Lecture notes: changing an antibody's contact residues against a flavin-domain target

The target is the FAD-binding FR-type domain of the electron transfer component of anthranilate 1,2-dioxygenase, from Acinetobacter baylyi. The binder is an antibody Fv, a heavy-chain and a light-chain variable domain. Residues are numbered sequentially along each chain shown.

Target sequence: ETLKIATVVTGVELVSETTAILHLDASQHVKQLDFLPGQYARLQIPDTDDWRSYSFANRPNASNQLQFLIRLLPNGVMSNYLRERCQVGQTLIMEAPLGSFYLR

Starting design: VH: QVQLQQSDAELVKPGASVKISCKASGYDFTDYRMHWVKQKPEQGLEWIGYIFPKSGYAKYNEKFKGKATLTADKSSSTAYMQLNSLTSEDSAVYFCKMEQGDYWGQGTTLTVSS VL: DIVMTQSQKFMSTSLGNRVSVTCKASQNVDQFVAWFQQKPGQSPKTLIYSASNRESGVPDRFTGSGSGTDFTLTINNVQSEDLAEYFCQQQLKFPFTFGGGTKLEIK

Predicted starting complex, target first:
Amino acid sequence: ETLKIATVVTGVELVSETTAILHLDASQHVKQLDFLPGQYARLQIPDTDDWRSYSFANRPNASNQLQFLIRLLPNGVMSNYLRERCQVGQTLIMEAPLGSFYLR
Amino acid sequence: QVQLQQSDAELVKPGASVKISCKASGYDFTDYRMHWVKQKPEQGLEWIGYIFPKSGYAKYNEKFKGKATLTADKSSSTAYMQLNSLTSEDSAVYFCKMEQGDYWGQGTTLTVSS
Amino acid sequence: DIVMTQSQKFMSTSLGNRVSVTCKASQNVDQFVAWFQQKPGQSPKTLIYSASNRESGVPDRFTGSGSGTDFTLTINNVQSEDLAEYFCQQQLKFPFTFGGGTKLEIK
């Protein structure tokens, strides 16, 4: 079941010019966000109607702490947000989990 | 089994400071934000802010910046709210609340008497 | 700040009736509204999160509905223990503001 969640940014690590790690806390609106290998989340770029999809970089956990490994594009809208505006404490709207049917 | 135990009621004079504690048990204190809420008789509820114990990051309602300071001690699993420069407007019941679930402290009554 | 308005401060009903408590946000808050119950001398109790999800242990006679700006807490088959004050809170945009409360009396 896909949920809409107002997450809070808990960290943004610009690990290189091409890679960021985004840390989100999803605990406000969900007891336990459960996701399977191959599932992903959609994140709304603040102040836009644009969404970008990212695979979870960590496993489900009781505190709903989430990590995303994000490739930074030169003129990408999410990439520019992460480089220039994203700060701890900001809200990012997320839809998760998402993903196509997979073999079990 | 999650419990939030707040410190006892306080009667203080205007101009003083007070530090209200909220001791958590039954869960990993560092994994969840702790919120603080003010309740005055006849005026309802106000959100003061939260502390995230893992990082020590605090977010405040602008109305309470300078009035309240939120801290957390990970070793004792205790969140604190300090209120400064007290006036009669600070007389209220103050609650801590864990981010997730139905877990509220029992409330701490603060009376500021002139 | 987003203003949450509960237009009825007091409501009175009889056992077994249905009652609806309303809450209106001054701007869109999507589904990010919680409902709380508070009895005299007690801490608030969380009833509903994210507009329509019942918190653990809350009887199914409590239902939440709405999205955007208009939200409703409906209590079916009102019981004597439902004598309380009810508050909404938006949880989308800081500061997380509460409604002014609605006191429910049971005749």

The site combines strands and loops. The strands offer K4, I5, A6, V8, T10, D25 and G89; the loops offer S27 to K31, A62 to N64, and V88. It is therefore mixed ground: greasy patches, polar loops, and charges at K4, K31 and D25. In the starting design, heavy-chain R33 forms a salt bridge with the target's D25, light-chain D30 pairs with K4, and light-chain E55 pairs with K31. Light-chain F32 packs along K4, I5, A6 and H29, while heavy-chain Q100 hydrogen-bonds to the loop backbone.

Structures and outcomes alike are computed, not measured: a structure prediction model scores each interface, and that score decides each call on binding. Each trial changes the running best, the best design so far.

Trial 1. The changes are heavy-chain D31N and R33I. As a variant of the running best, D31N plus R33I is predicted to be a weaker binder of the target. Before the changes, D31 packs on the target's S63, while R33 packs on V8 and forms the salt bridge with D25. Afterwards the model places neither new side chain with confidence. A likely reason is that isoleucine has no charge to offer D25, though D31N may contribute. The running best is unchanged.

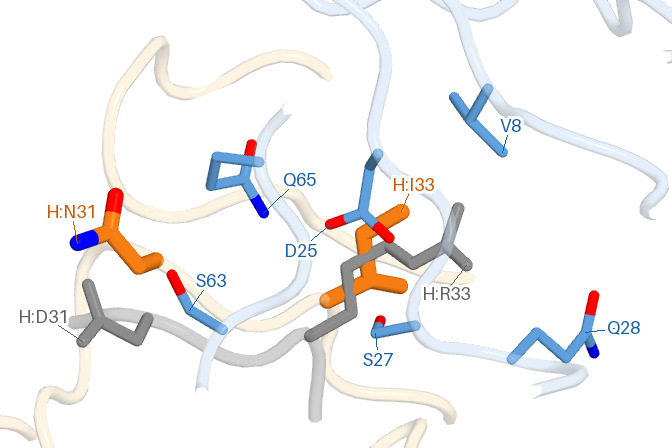
Close-up of heavy-chain R33I and D31N, with the old side chains gray, the new ones orange and the target's residues blue, including V8, D25 and S63. The close-ups each come from a single predicted structure, whose polar contacts are dashed; the description keeps to bonds found in a majority of the models.

Trial 2. The changes are light-chain D30W and Y49E. Judged against the running best, the D30W and Y49E variant's hold on the target is predicted to be looser. D30 starts in a salt bridge with the target's K4, and Y49 packs on H29 and K31. The model gives no trustworthy position for W30 or E49. Tryptophan cannot replace the negative charge facing K4, which may account for part of the loss; the two changes are not separated. The starting design remains the running best.

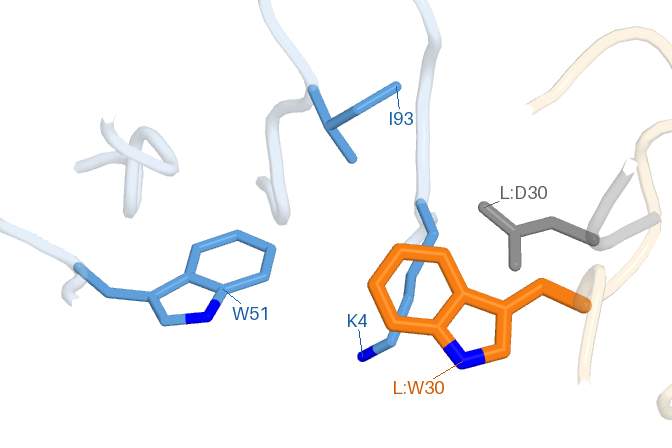
Close-up of light-chain D30W, with the target's K4, W51 and I93 drawn.

Trial 3. The changes are heavy-chain Y57H and light-chain F96Y. Against the target, the Y57H and F96Y form is predicted to perform better than the running best. Y57 packs on the target's V88 and G89; H57 keeps only V88. At light-chain position 96, both the old and the new ring graze Q28 lightly. The listed contacts do not explain the gain, since they shrink slightly, and neither change can be credited alone. Both are carried forward.

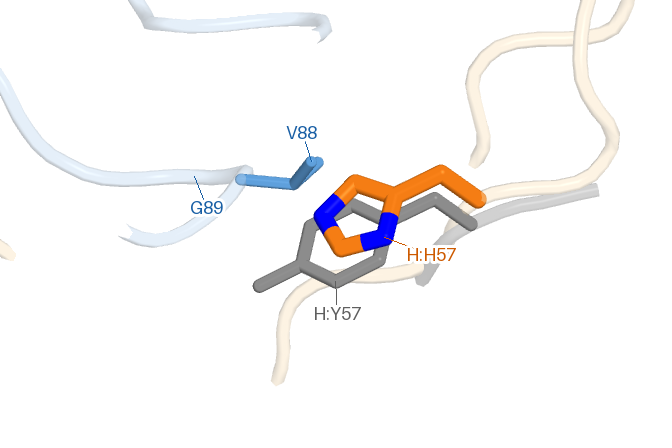
Close-up of heavy-chain Y57H beside the target's V88 and G89.

Trial 4. The changes are heavy-chain R33P and light-chain Y96L. As a variant of the running best, R33P plus Y96L is predicted to be a much weaker binder of the target. R33 again starts with its packing on the target's V8 and its salt bridge to D25, while Y96 only brushes Q28. Neither P33 nor L96 gets a reliable placement. Proline, like isoleucine in trial 1, has no charge for D25, which probably matters here. The running best stays as it is.

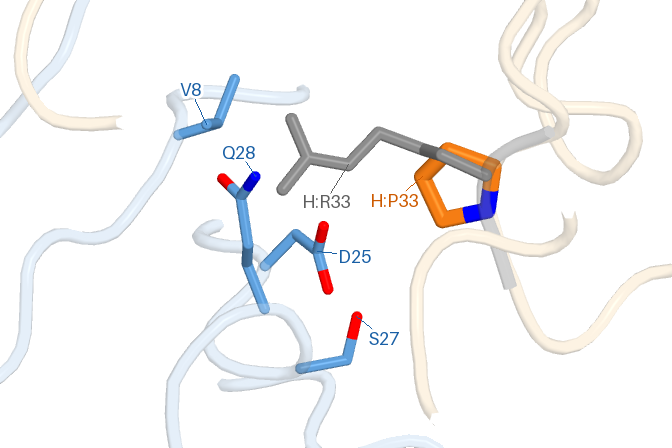
Close-up of heavy-chain R33P, with the target's V8, D25, S27 and Q28 drawn.

Trial 5. The changes are heavy-chain Y50R and Q100P. Judged against the running best, the Y50R and Q100P variant's hold on the target is predicted to be far looser. Y50 touches the target's V8 and G89 only lightly. Q100 does more: its side chain hydrogen-bonds to the backbone of S27 and V30 and packs on K31. The model is unsure where R50 and P100 sit. Proline's side chain has no hydrogen-bonding group, a plausible cause, although Y50R could also do harm. Neither change is kept.

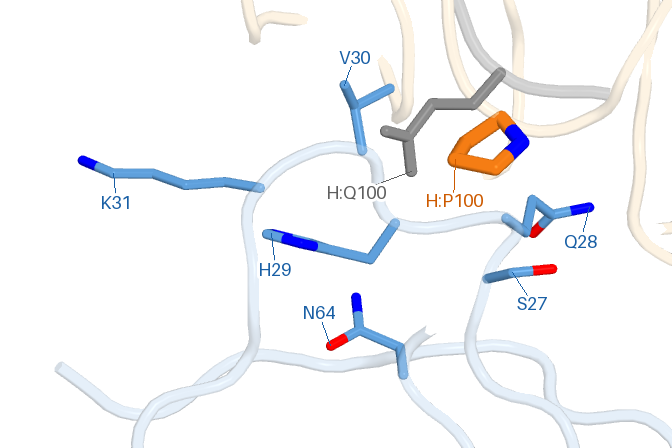
Close-up of heavy-chain Q100P near the target's S27, V30 and K31.

Trial 6. The changes are heavy-chain D31E and G56D. Against the target, the D31E and G56D form is predicted to perform better than the running best. D31 packs on the target's S63. E31 keeps that packing, adds a side-chain hydrogen bond to S63, and makes a backbone hydrogen bond to Q65. Position 56 has no steady target contact before or after. Elsewhere, heavy-chain K59 gains a hydrogen bond to the backbone of G89, and heavy-chain E99 now packs on S27. Glutamate keeps the negative charge on a longer side chain, which may help it engage S63; the role of G56D is unresolved. Both changes join the running best.

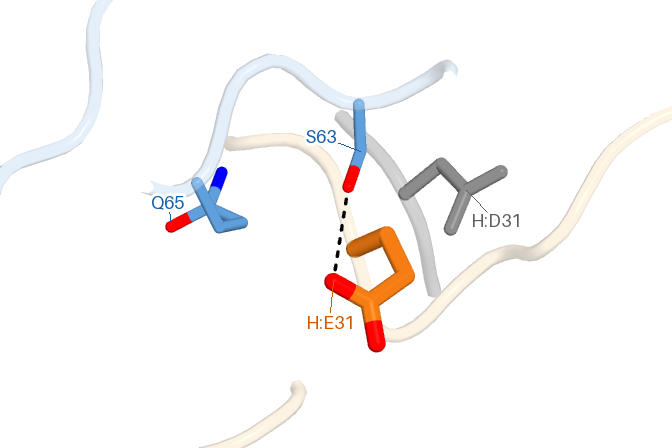
Close-up of heavy-chain D31E with the target's S63 and Q65.

Trial 7. The changes are heavy-chain G101A and light-chain L92W. As a variant of the running best, G101A plus L92W is predicted to be a weaker binder of the target. Position 101 grazes the target's K31 either way. L92 lightly touches A6, T91 and I93, whereas W92 packs firmly on I93. Heavy-chain Q100 gains packing on S27 and hydrogen bonds to the backbone of K31 and A62. In exchange, E31 loses its packing on S63, Y32 its packing on S27, and K59 its bond to G89. With gains and losses on both sides, the contacts do not settle the cause. The running best stands.

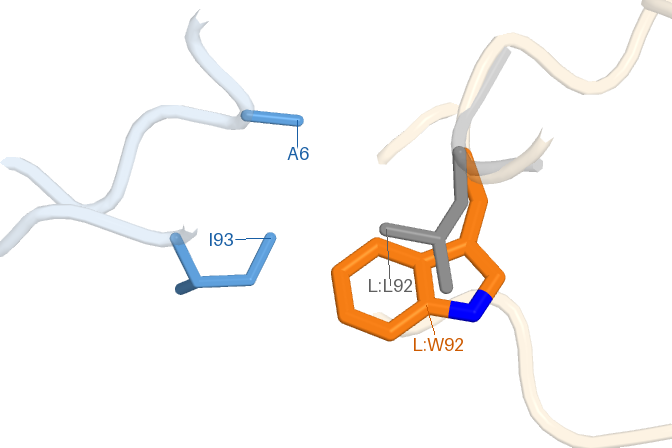
Close-up of light-chain L92W beside the target's A6 and I93.

Trial 8. The changes are heavy-chain R33K and E99Y. Judged against the running best, the R33K and E99Y variant's hold on the target is predicted to be looser. K33 keeps the salt bridge with the target's D25 but loses the packing on V8. E99 packs on S27 and Q28; Y99 only skims Q28. E31 also loses its backbone hydrogen bond to Q65, and Y32 loses its contacts with S27 and the A62 backbone. New contacts appear too, from Q100 to the K31 backbone and from light-chain D30 and F32 to I93. The positive charge at 33 survives, so the lost packing is a possible cause, shared between two changes. Neither is kept.

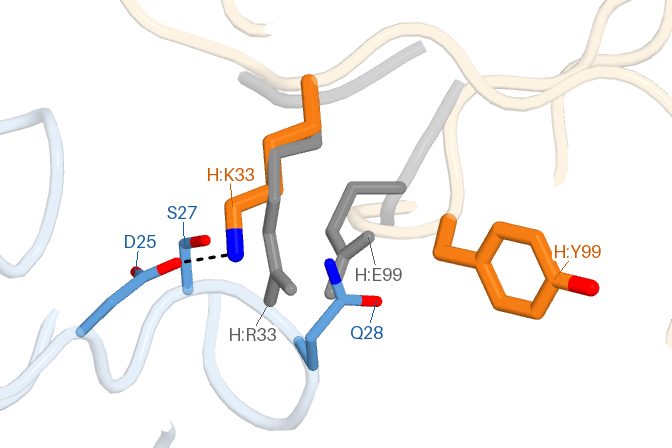
Close-up of heavy-chain E99Y and R33K, the old binder laid onto the new pose, with the target's D25, S27 and Q28 drawn.

Trial 9. The changes are heavy-chain E31D and R33N. Against the target, the E31D and R33N form is predicted to perform worse than the running best. D31 still hydrogen-bonds to the target's S63, through both side chain and backbone, and packs on A62, but the bond to Q65 is gone. N33 swaps the salt bridge with D25 for a hydrogen bond and no longer packs on V8. Y32 loses its contacts with S27, S63 and the A62 backbone, while F52 gains packing on S63 and Q65, and K54 a hydrogen bond to S63. Neutral asparagine cannot form a salt bridge, which may explain part of the drop. The running best is retained.

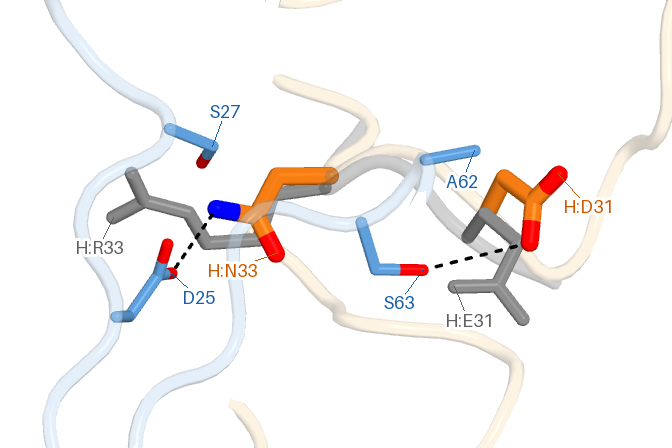
Close-up of heavy-chain E31D and R33N, the old binder laid onto the new pose, with the target's D25, S27, A62 and S63 drawn.

Trial 10. The changes are heavy-chain R33K and F52Y. As a variant of the running best, R33K plus F52Y is predicted to be a much weaker binder of the target. R33 starts with V8 and D25 of the target as partners, and F52 packs on T10. The model commits to no position for K33 or Y52. Since lysine at 33 can hold the salt bridge in trial 8, the size of this drop is not explained by the contacts, and F52Y is never seen alone. Both changes are dropped.

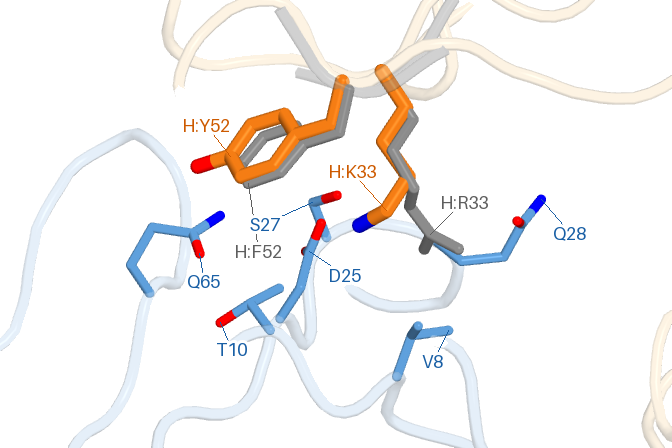
Close-up of heavy-chain R33K and F52Y, the variant laid onto the earlier design's pose, with the target's V8, T10 and D25 among the residues drawn.

Trial 11. The changes are heavy-chain Y50L and light-chain S50T. Judged against the running best, the Y50L and S50T variant's hold on the target is predicted to be looser. Heavy-chain Y50 has a faint contact with the target's V8 and G89, and L50 has none that lasts. Light-chain T50 keeps serine's hydrogen bond to the H29 backbone. The whole binder shifts: R33 gains hydrogen bonds to T91 and the G89 backbone, F52 packs on V88, and E31 loses its contacts with S63 and Q65. The loss of E31's contacts may outweigh the new bonds, but which change causes the shift is unclear. The running best does not move.

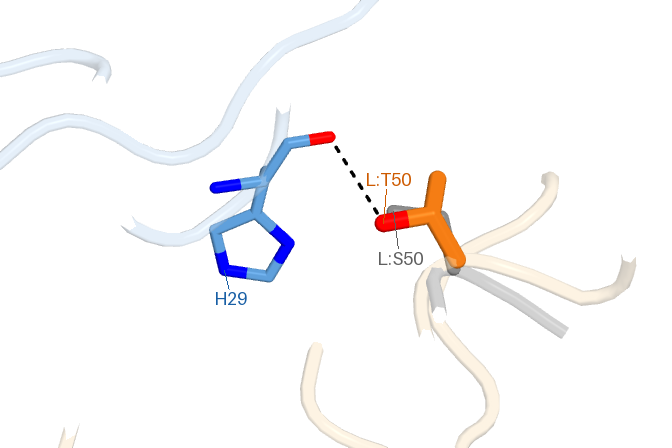
Close-up of light-chain S50T beside the target's H29.

Trial 12. The changes are light-chain Q91G and L92F. Against the target, the Q91G and L92F form is predicted to perform about on a par with the running best. Q91 hydrogen-bonds to and packs on the target's Q28, and its backbone bonds to H29. G91 keeps only a backbone hydrogen bond, now to Q28. F92 packs on I93, where L92 made light contact. Heavy-chain Q100 gains packing on S27 and V30 and a bond to the A62 backbone, while E31 and Y32 lose contacts. The new contacts may offset the lost ones. With no clear gain, the changes are not carried forward.

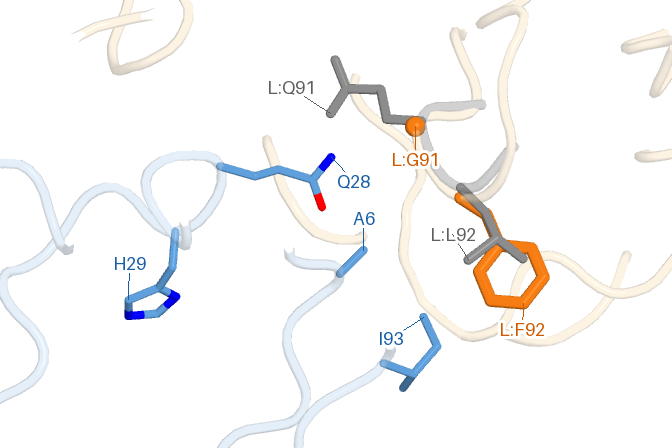
Close-up of light-chain Q91G and L92F, with the target's A6, Q28, H29 and I93 drawn.

Trial 13. The changes are heavy-chain E99N and light-chain Y96K. As a variant of the running best, E99N plus Y96K is predicted to be a stronger binder of the target. E99 packs on the target's S27 and Q28; N99 hydrogen-bonds to S27 and still packs on Q28. Y96 both packs on and hydrogen-bonds to Q28, and K96 keeps the hydrogen bond. Q100 moves its backbone bonding from S27 to K31 and A62 and packs on S27, while Y32 loses S27 and K59 loses its bond to G89. Small, polar asparagine plausibly suits this polar loop, though the credit is shared. Both changes enter the running best.

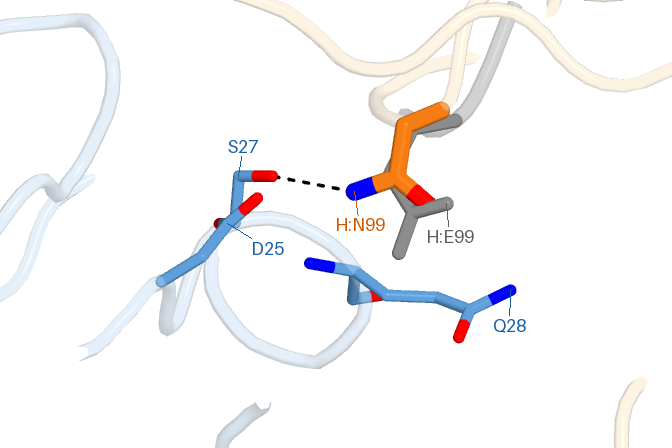
Close-up of heavy-chain E99N with the target's D25, S27 and Q28.

Trial 14. The changes are light-chain Y49T and S50R. Judged against the running best, the Y49T and S50R variant's hold on the target is predicted to be far looser. Y49 packs on the target's H29, and S50 sits lightly against the same residue. Neither T49 nor R50 is placed with any certainty. Threonine has no aromatic ring to cover H29, which may contribute, as may the much larger arginine. The running best is kept.

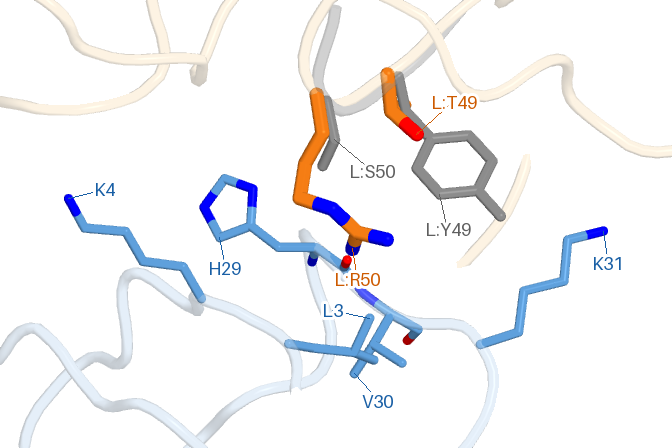
Close-up of light-chain S50R and Y49T, the variant laid onto the earlier design's pose, with the target's K4, H29 and K31 among the residues drawn.

Trial 15. The changes are heavy-chain K54F and light-chain S50E. Against the target, the K54F and S50E form is predicted to perform far worse than the running best. K54 has no lasting contact with the target, and S50 only grazes H29. The model cannot fix a position for F54 or E50. So little contact is at stake beforehand that the contacts do not explain so large a drop. The changes are set aside.

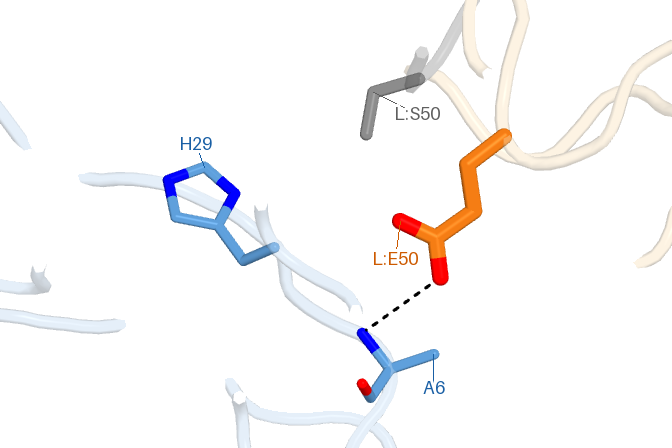
Close-up of light-chain S50E, with the target's A6 and H29 drawn.

Trial 16. The changes are heavy-chain E31T and light-chain S56Y. As a variant of the running best, E31T plus S56Y is predicted to be a much weaker binder of the target. E31 hydrogen-bonds to the target's S63 and, through its backbone, to Q65; S56 hydrogen-bonds to K31. The model leaves T31 and Y56 without a dependable location. Threonine is shorter than glutamate and uncharged, a possible reason, but the bulky tyrosine at 56 may be equally to blame. The running best holds.

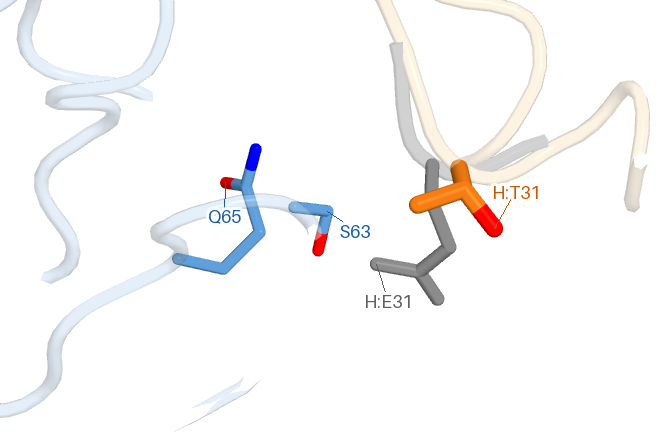
Close-up of heavy-chain E31T, the variant laid onto the earlier design's pose, with the target's S63 and Q65 drawn.

Trial 17. The changes are light-chain F32H and S50R. Judged against the running best, the F32H and S50R variant's hold on the target is predicted to be far looser. F32 packs across the target's K4, I5, A6 and H29, while S50 barely meets H29. Both new side chains lack a confident position. Histidine is more polar than phenylalanine and probably suits I5 and A6 less well, but S50R also accompanies the large drop in trial 14. Neither change is adopted.

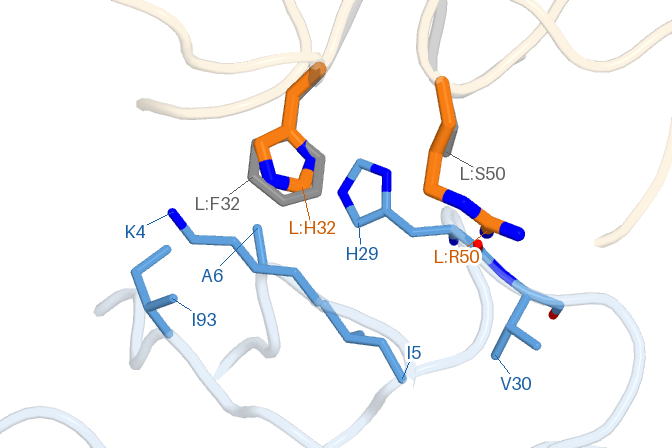
Close-up of light-chain F32H and S50R, the variant laid onto the earlier design's pose, with the target's K4, I5, A6 and H29 among the residues drawn.

The overall best is the design that emerges from trial 13. It differs from the start by heavy-chain D31E, G56D, Y57H and E99N and light-chain F96K, and it is predicted to bind far better than the start.

Final design: VH: QVQLQQSDAELVKPGASVKISCKASGYDFTEYRMHWVKQKPEQGLEWIGYIFPKSDHAKYNEKFKGKATLTADKSSSTAYMQLNSLTSEDSAVYFCKMNQGDYWGQGTTLTVSS VL: DIVMTQSQKFMSTSLGNRVSVTCKASQNVDQFVAWFQQKPGQSPKTLIYSASNRESGVPDRFTGSGSGTDFTLTINNVQSEDLAEYFCQQQLKFPKTFGGGTKLEIK

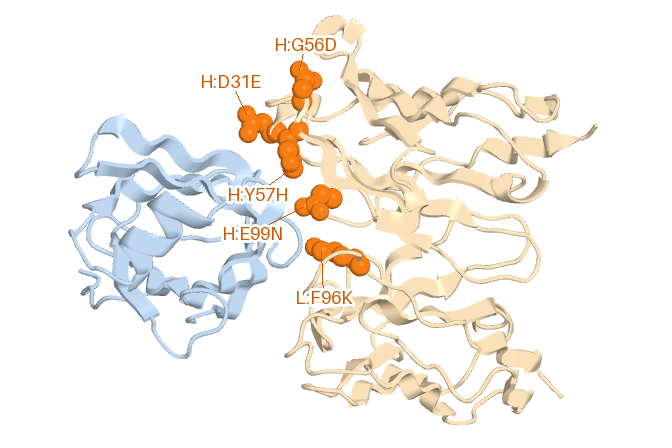
The whole final complex, target pale blue and binder pale orange, with the side chains that differ from the start as orange spheres.

What does this target want from a binder? The predictions favor arginine at heavy-chain 33, where it pairs with the target's D25 and packs on V8. Isoleucine, proline, asparagine and lysine all rank lower there, though always alongside a second change. At heavy-chain 31 they favor glutamate, long and negatively charged, facing S63 and Q65; the trials with asparagine, aspartate or threonine there all lose.

Around the S27 to K31 loop, polar side chains are favored. Heavy-chain N99 and Q100 and light-chain K96 fill this role in the best design, and proline at 100 is best avoided. On the light chain, the predictions favor keeping F32 as a greasy, aromatic surface over I5 and A6, Y49 as a ring against H29, and D30 as a negative partner for K4. E55, never changed, plays the same part for K31.

Light-chain 50 calls for caution. Arginine and glutamate there both accompany large predicted losses, so charge of either sign looks risky, and keeping the small serine is the safer choice. Light-chain 91 and 92 seem more forgiving, since glycine and phenylalanine together cost little. Because every trial pairs two changes, these lessons are leads to be tested one change at a time.